# Mutations in an antibody Fv against mycothiol acetyltransferase

Target, mycothiol acetyltransferase: MSGLLVRRAEPADFPTVARLTVAAYEADGQLKGETGYAPVLADVATRAETGEVLVAADEVTGEVVGAVTFVLPGTPYAELAGPGEAEFRMLAVDPAAQGRGAGAALVGACVARATELGCSAVVICVRSGLAPVARRLYARLGFVRAPEKDWTPLPGVELLGLRLDLTPPA

Starting Fv, numbered sequentially along each chain: VH: EVQLVESGGGLVQPGGSLRLSCEASEIKVSLYRMNWVRQAPGKGLEWVSIILIDGYTSYADSVKGRFTISRDNSKNTMYLQMNSLRAEDTAVYYCARGRGYSIFAFWGQGTLVTVSS VL: QSVLTQPPSVSAAPGQKVTISCSGSSSKFRYSRISWYQQLPGTAPKLLIYDNNYRPSGIPDRFSGSKSGTSATLGITGLQTGDEADYYCGTHDKKVGAIVFGGGTKLTVL

None of these binders has been made or assayed, and every structure and effect on binding is a computed prediction.

## Trial 1: tryptophan in place of VH Tyr56

VH Tyr56, in CDR-H2, lies against Leu154 and Pro155 in a loop of the target. With tryptophan in its place, predicted binding is reduced, and the starting design remains the parent sequence. The variant cannot be placed reliably on the target, so its contacts are unknown. The double ring may be too bulky for the space beside this loop.

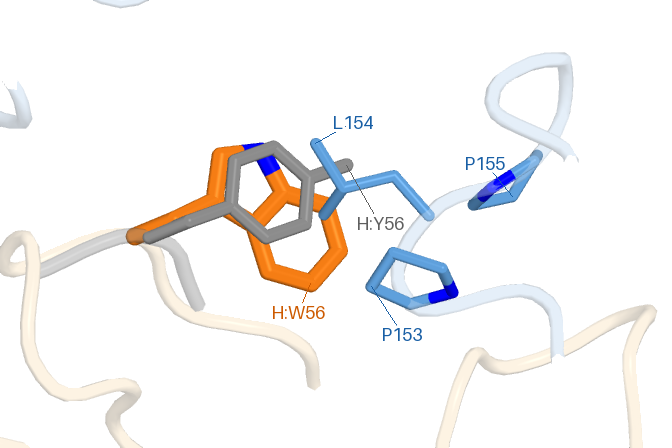
Tryptophan (orange) in place of VH Tyr56 (gray), with target Pro153, Leu154 and Pro155 (blue). These views use one predicted model apiece and draw its polar contacts as dashes; the discussion ignores those that don't recur across predictions.

## Trial 2: phenylalanine in place of VH Leu31 and VH Tyr56, arginine in place of VH Tyr32

In CDR-H1, VH Leu31 touches target Thr46, Pro76 and Tyr77, and VH Tyr32 also rests on Pro76. They become phenylalanine and arginine, while VH Tyr56, beside target Leu154 and Pro155, loses its hydroxyl. The combination is predicted to destabilize the complex and is dropped. No dependable model results, but trading a ring that covers a proline for a flexible, charged chain is one possible cost.

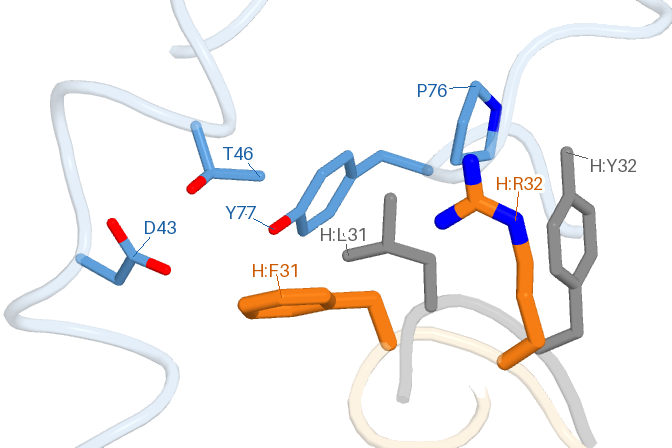
Phenylalanine in place of VH Leu31 and arginine in place of VH Tyr32, overlaid on the parent pose near target Asp43, Thr46, Pro76 and Tyr77.

## Trial 3: glycine in place of VL Tyr31

VL Tyr31, in CDR-L1, contacts target Pro147, and glycine removes its side chain entirely. Predicted binding is reduced, so the tyrosine stays. Although the variant's placement is uncertain, the likely penalties are the lost contact between ring and proline and a more flexible CDR loop.

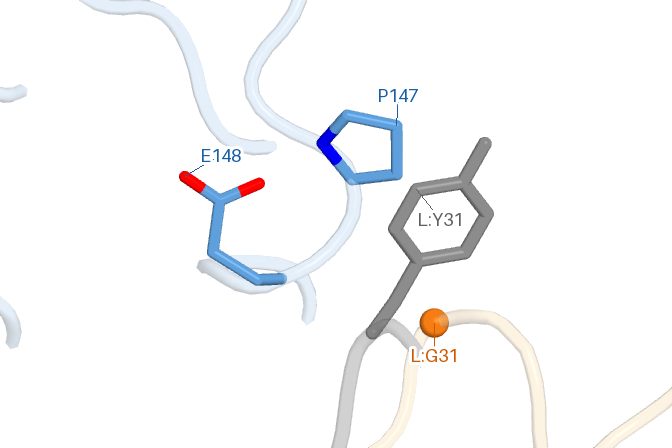
Glycine in place of VL Tyr31, with target Pro147 and Glu148.

## Trial 4: histidine in place of VH Leu31, phenylalanine in place of VH Leu52, leucine in place of VL Tyr31

These mutations reach separate patches: VH Leu31 meets target Thr46, Pro76 and Tyr77, VH Leu52 in CDR-H2 meets target Pro153 and Leu154, and VL Tyr31 meets target Pro147. Together they reduce predicted binding, and the parent sequence stands. Each reshapes a largely nonpolar contact and could spoil its fit, but without a trustworthy structure none can be singled out.

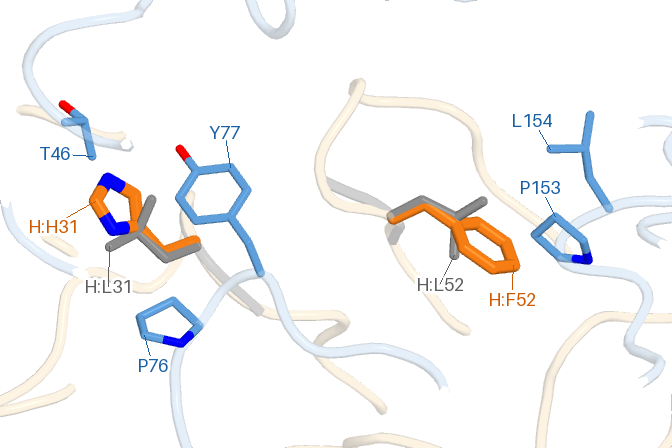
Histidine in place of VH Leu31 and phenylalanine in place of VH Leu52, overlaid on the parent pose near target Thr46, Pro76, Tyr77, Pro153 and Leu154.

## Trial 5: glutamine in place of VH Arg99, phenylalanine in place of VH Tyr101, alanine in place of VL Gly97

In CDR-H3, VH Arg99 only grazes target Gly74, while VH Tyr101 lies against target Glu79 and Leu80. VL Gly97, in CDR-L3, makes marginal contact with target Thr152 and Pro153. With all three replaced, predicted binding is improved, and the variant becomes the parent sequence.

VH Gln99 forms hydrogen bonds to the backbone of target Thr75 and Ala78. VH Phe101 sits among target Leu80, Lys149 and Trp151, where a ring without a hydroxyl may be easier to bury. VL Ala97, with its added methyl group, contacts target Leu154 and Pro155. Any of these could contribute, so the gain belongs to the set.

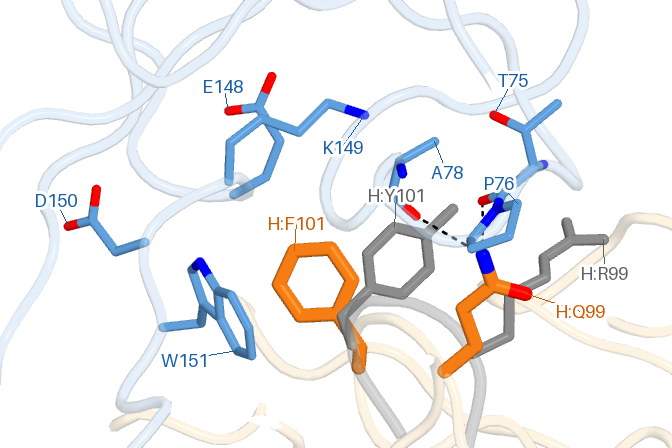
Phenylalanine in place of VH Tyr101 and glutamine in place of VH Arg99, with target residues including Thr75, Ala78, Lys149 and Trp151.

## Trial 6: glutamate in place of VH Leu52, glycine in place of VL Ala97 and VL Ala98

VH Leu52 and VL Ala97 both touch target Leu154, and the alanine also reaches Pro155, whereas VL Ala98 has no consistent target contact. The three mutations are predicted to destabilize the complex greatly and are discarded. The binding geometry is unresolved. Plausibly, a carboxylate is poorly tolerated beside the target's leucine, and consecutive glycines loosen CDR-L3.

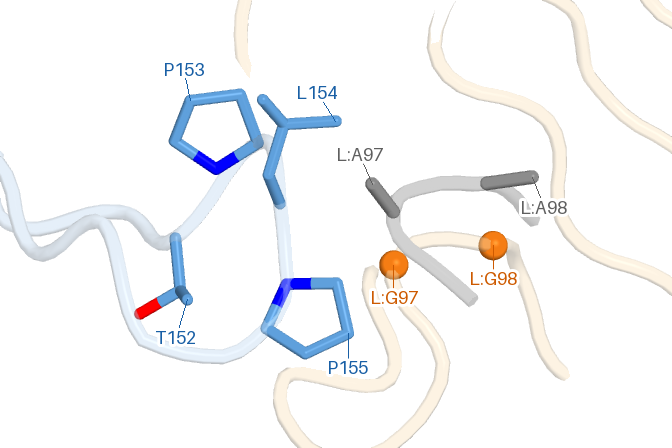
Glycine in place of VL Ala97 and VL Ala98, with target Thr152, Pro153, Leu154 and Pro155.

## Trial 7: lysine in place of VH Tyr32 and VL Arg33, glutamate in place of VH Arg33

VH Tyr32 covers target Pro76, and VH Arg33 lies against target Trp151 while hydrogen bonding to the backbone of Pro153. VL Arg33 touches target Glu148 and bonds to its backbone, close to the like charge of Lys149. Predicted binding is sharply reduced, leaving the parent sequence as it is. No reliable contacts emerge. The charge reversal is one suspect, since glutamate cannot donate arginine's hydrogen bond, but either lysine may also matter.

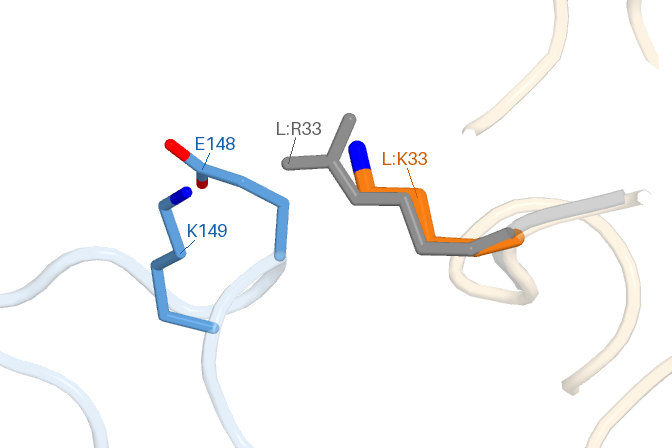
Lysine in place of VL Arg33, overlaid on the parent pose near target Glu148 and Lys149.

## Trial 8: tyrosine in place of VL Lys95

VL Lys95, in CDR-L3, only brushes target Pro155. Tyrosine here is predicted to destabilize the complex severely, and the lysine is retained. The variant has no well-defined placement, and the lysine's slight contact does not explain so large an effect.

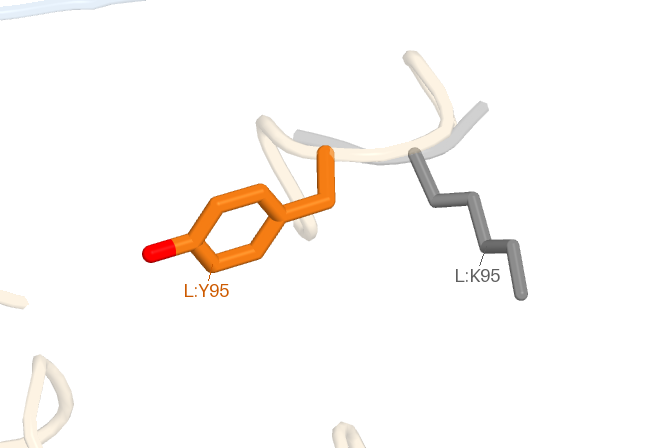
Tyrosine in place of VL Lys95, overlaid on the parent pose, with no target residue near enough to be drawn.

## Trial 9: glutamate in place of VH Gln99

VH Gln99 hydrogen bonds to the backbone of target Thr75 and Ala78. Glutamate keeps its shape but exchanges the amide for a carboxylate. Predicted binding is greatly reduced, and glutamine stays. In the absence of a firm model, the likely explanation is that a negative charge, unable to donate hydrogen bonds, is unfavorable near backbone carbonyls and target Glu79.

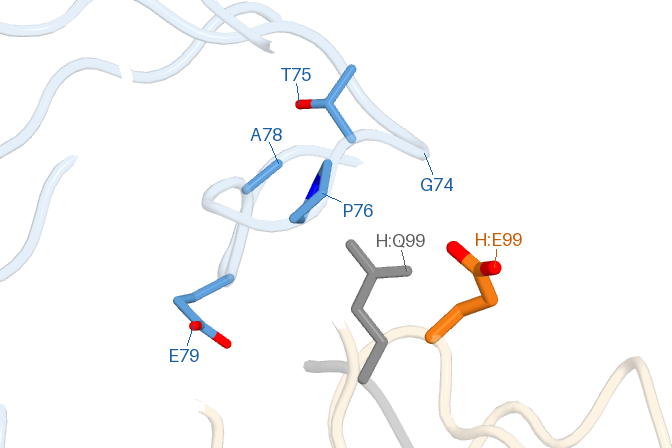
Glutamate in place of VH Gln99, with target Gly74, Thr75, Pro76, Ala78 and Glu79.

## Trial 10: arginine in place of VH Phe101, threonine in place of VL Tyr50, methionine in place of VL Ala97

VH Phe101 contacts target Leu80, Lys149 and Trp151, the framework residue VL Tyr50 rests on target Pro83, and VL Ala97 meets target Leu154 and Pro155. Replacing them brings a large reduction in predicted binding, and none of the mutations is kept. The new contacts cannot be established. Loss of the two rings, a positive charge near target Lys149 and crowding by methionine are all possible causes.

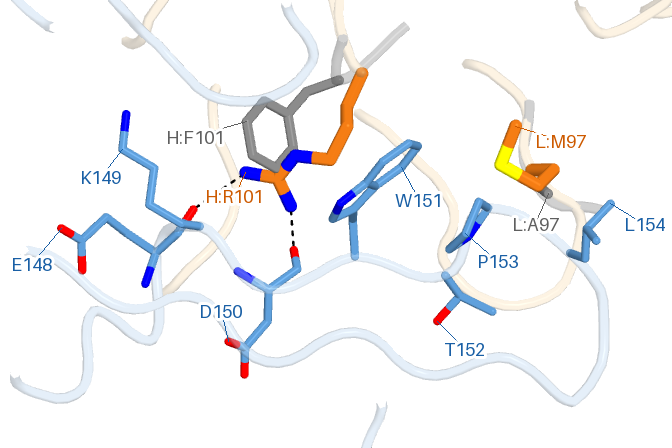
Arginine in place of VH Phe101 and methionine in place of VL Ala97, with the target segment from Glu148 to Leu154.

## Trial 11: lysine in place of VH Arg33, proline in place of VL Arg33, tryptophan in place of VL Asp51

VH Arg33 engages target Trp151 and the backbone of Pro153, VL Arg33 bonds to the backbone of target Glu148, and VL Asp51, in CDR-L2, scarcely reaches target Gly82. This set is predicted to destabilize the complex strongly and is rejected. The Fv's position is left uncertain. Both backbone hydrogen bonds may be lost, while proline could distort CDR-L1 and tryptophan may lack room.

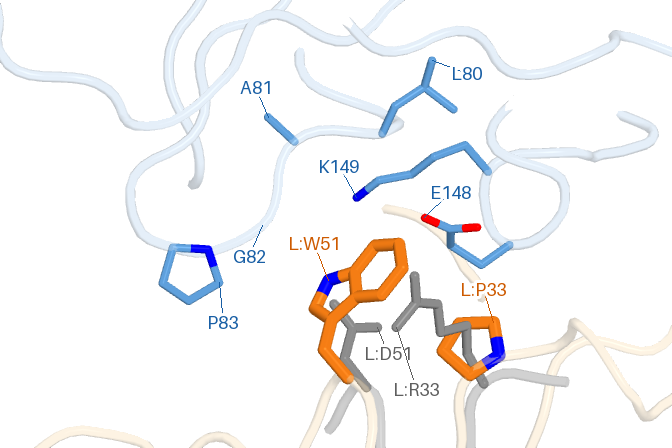
Tryptophan in place of VL Asp51 and proline in place of VL Arg33, with target Leu80 to Pro83, Glu148 and Lys149.

## Trial 12: tyrosine in place of VH Gln99, arginine in place of VH Phe101, lysine in place of VL Arg33

VH Gln99 bonds to the target backbone at Thr75 and Ala78, as VL Arg33 does at Glu148, and VH Phe101 sits among target Leu80, Lys149 and Trp151. Predicted binding is much reduced, so the parent sequence is retained. There is no secure structure to interpret. Arginine at VH position 101 is shared with trial 10, which suggests, without isolating it, that a cation suits this site poorly.

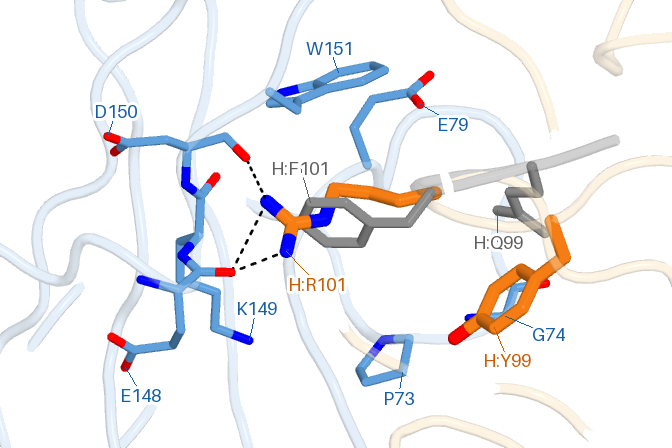
Arginine in place of VH Phe101 and tyrosine in place of VH Gln99, with target residues including Gly74, Glu79, Lys149 and Trp151.

## Trial 13: valine in place of VH Leu52

VH Leu52 lies against target Leu154, and valine shortens the side chain while keeping it nonpolar. Predicted binding is greatly improved, making this variant the parent sequence. The valine makes only light contact with Leu154, and elsewhere VL Lys94 gains a salt bridge to target Glu158. The smaller residue may let the target loop settle more comfortably against both chains.

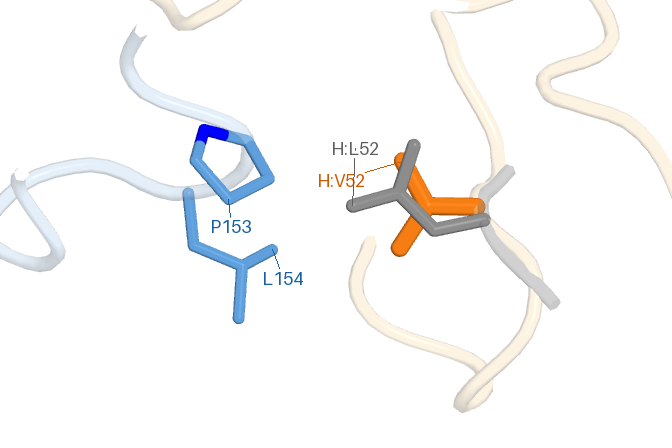
Valine in place of VH Leu52, with target Pro153 and Leu154.

## Trial 14: aspartate in place of VH Phe101, leucine in place of VL Tyr31, valine in place of VL Arg33

VH Phe101 still contacts target Leu80, Lys149 and Trp151, and VL Tyr31 covers target Pro147 and Glu148. VL Arg33 now bonds to the backbone of target Leu80 and remains near Lys149. The mutations reduce predicted binding and are not carried forward.

The Fv shifts on the target. VH Asp101 touches target Trp151 and bonds to the backbone of Thr152, VL Val33 meets target Glu148, and VL Leu31 finds no lasting partner. VH Gln99 exchanges its hydrogen bonds for contact with target Glu79, VL Tyr54 leaves target Pro83, VL Arg30 reaches target Asp150, and VH Asp54 approaches the like charge of target Glu34. The new contacts apparently fail to repay the lost aromatic packing.

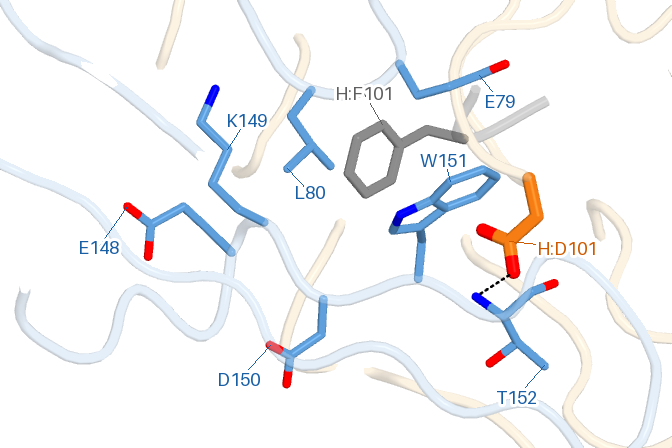
Aspartate in place of VH Phe101, with target Glu79, Leu80 and Glu148 to Thr152.

## Trial 15: tryptophan in place of VH Tyr32, serine in place of VH Tyr56, methionine in place of VL Ser32

VH Tyr32 rests on target Pro76 and VH Tyr56 on target Leu154 and Pro155, while VL Ser32, in CDR-L1, has no persistent target contact. The three mutations are predicted to stabilize the complex and enter the parent sequence.

VH Trp32 spans target Thr75 and Pro76, VH Ser56 keeps only the contact with target Leu154, and VL Met32 remains without a regular partner. VH Gln99 loses its backbone hydrogen bonds, so these appear dispensable. Wider coverage by tryptophan or less bulk beside Leu154 could explain the gain, but their effects are not separated.

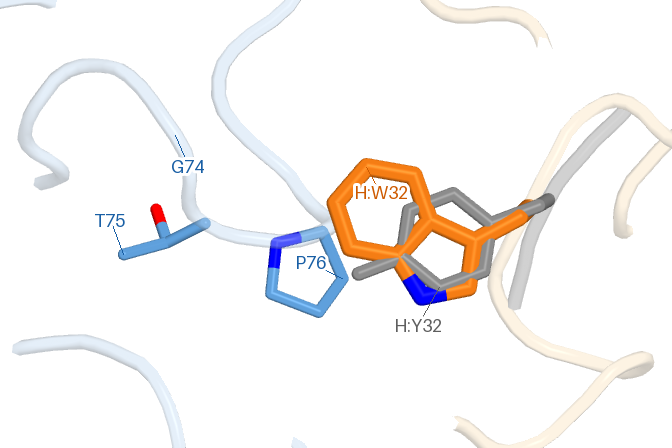
Tryptophan in place of VH Tyr32, with target Gly74, Thr75 and Pro76.

## The resulting design and what the predictions favor

The best design is that of trial 15, with predicted binding greatly improved over the start and a confidently modelled interface. Its new residues are Trp32, Val52, Ser56, Gln99 and Phe101 in VH, and Met32 and Ala97 in VL.

Final Fv: VH: EVQLVESGGGLVQPGGSLRLSCEASEIKVSLWRMNWVRQAPGKGLEWVSIIVIDGSTSYADSVKGRFTISRDNSKNTMYLQMNSLRAEDTAVYYCARGQGFSIFAFWGQGTLVTVSS VL: QSVLTQPPSVSAAPGQKVTISCSGSSSKFRYMRISWYQQLPGTAPKLLIYDNNYRPSGIPDRFSGSKSGTSATLGITGLQTGDEADYYCGTHDKKVAAIVFGGGTKLTVL

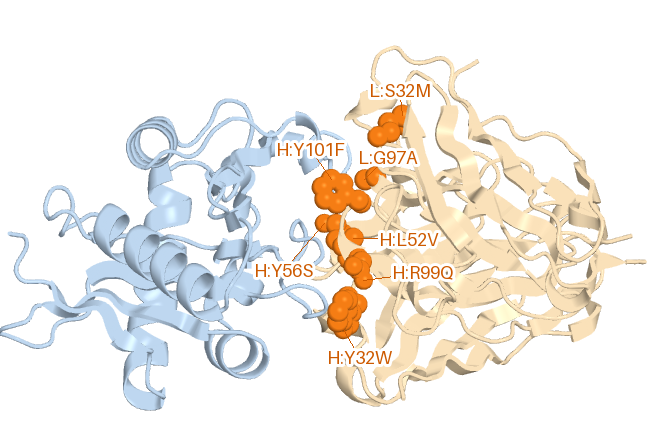
The whole final complex, with the target pale blue, the binder pale orange and side chains that differ from the start as orange spheres.

The predictions favor aromatic rings against the target's prolines: VH Trp32 on Pro76, VL Tyr31 on Pro147, and VL Tyr50 and Tyr54 on Pro83. Target Trp151 is met by VH Phe101, VH Arg33 and VL His92, the last two also hydrogen bonding to the adjacent target backbone. Aliphatic VH Leu31 and Ile53 cover the patch formed by target Val40, Thr46, Pro76 and Tyr77. Around target Leu154, compact side chains are favored, most clearly VH Val52, with VH Ser56 and VL Ala97 supported only in combinations.

Single mutations argue against tryptophan at VH 56, glutamate at VH 99, glycine at VL 31 and, for unexplained reasons, tyrosine at VL 95. Less directly, the combined mutations argue against charge at VH 52 or VH 101 and against replacing Arg33 in either chain. Overall, the predictions favor a binder that covers the target's prolines, keeps VH positions 99 and 101 neutral, and leaves room for the loop around target Leu154.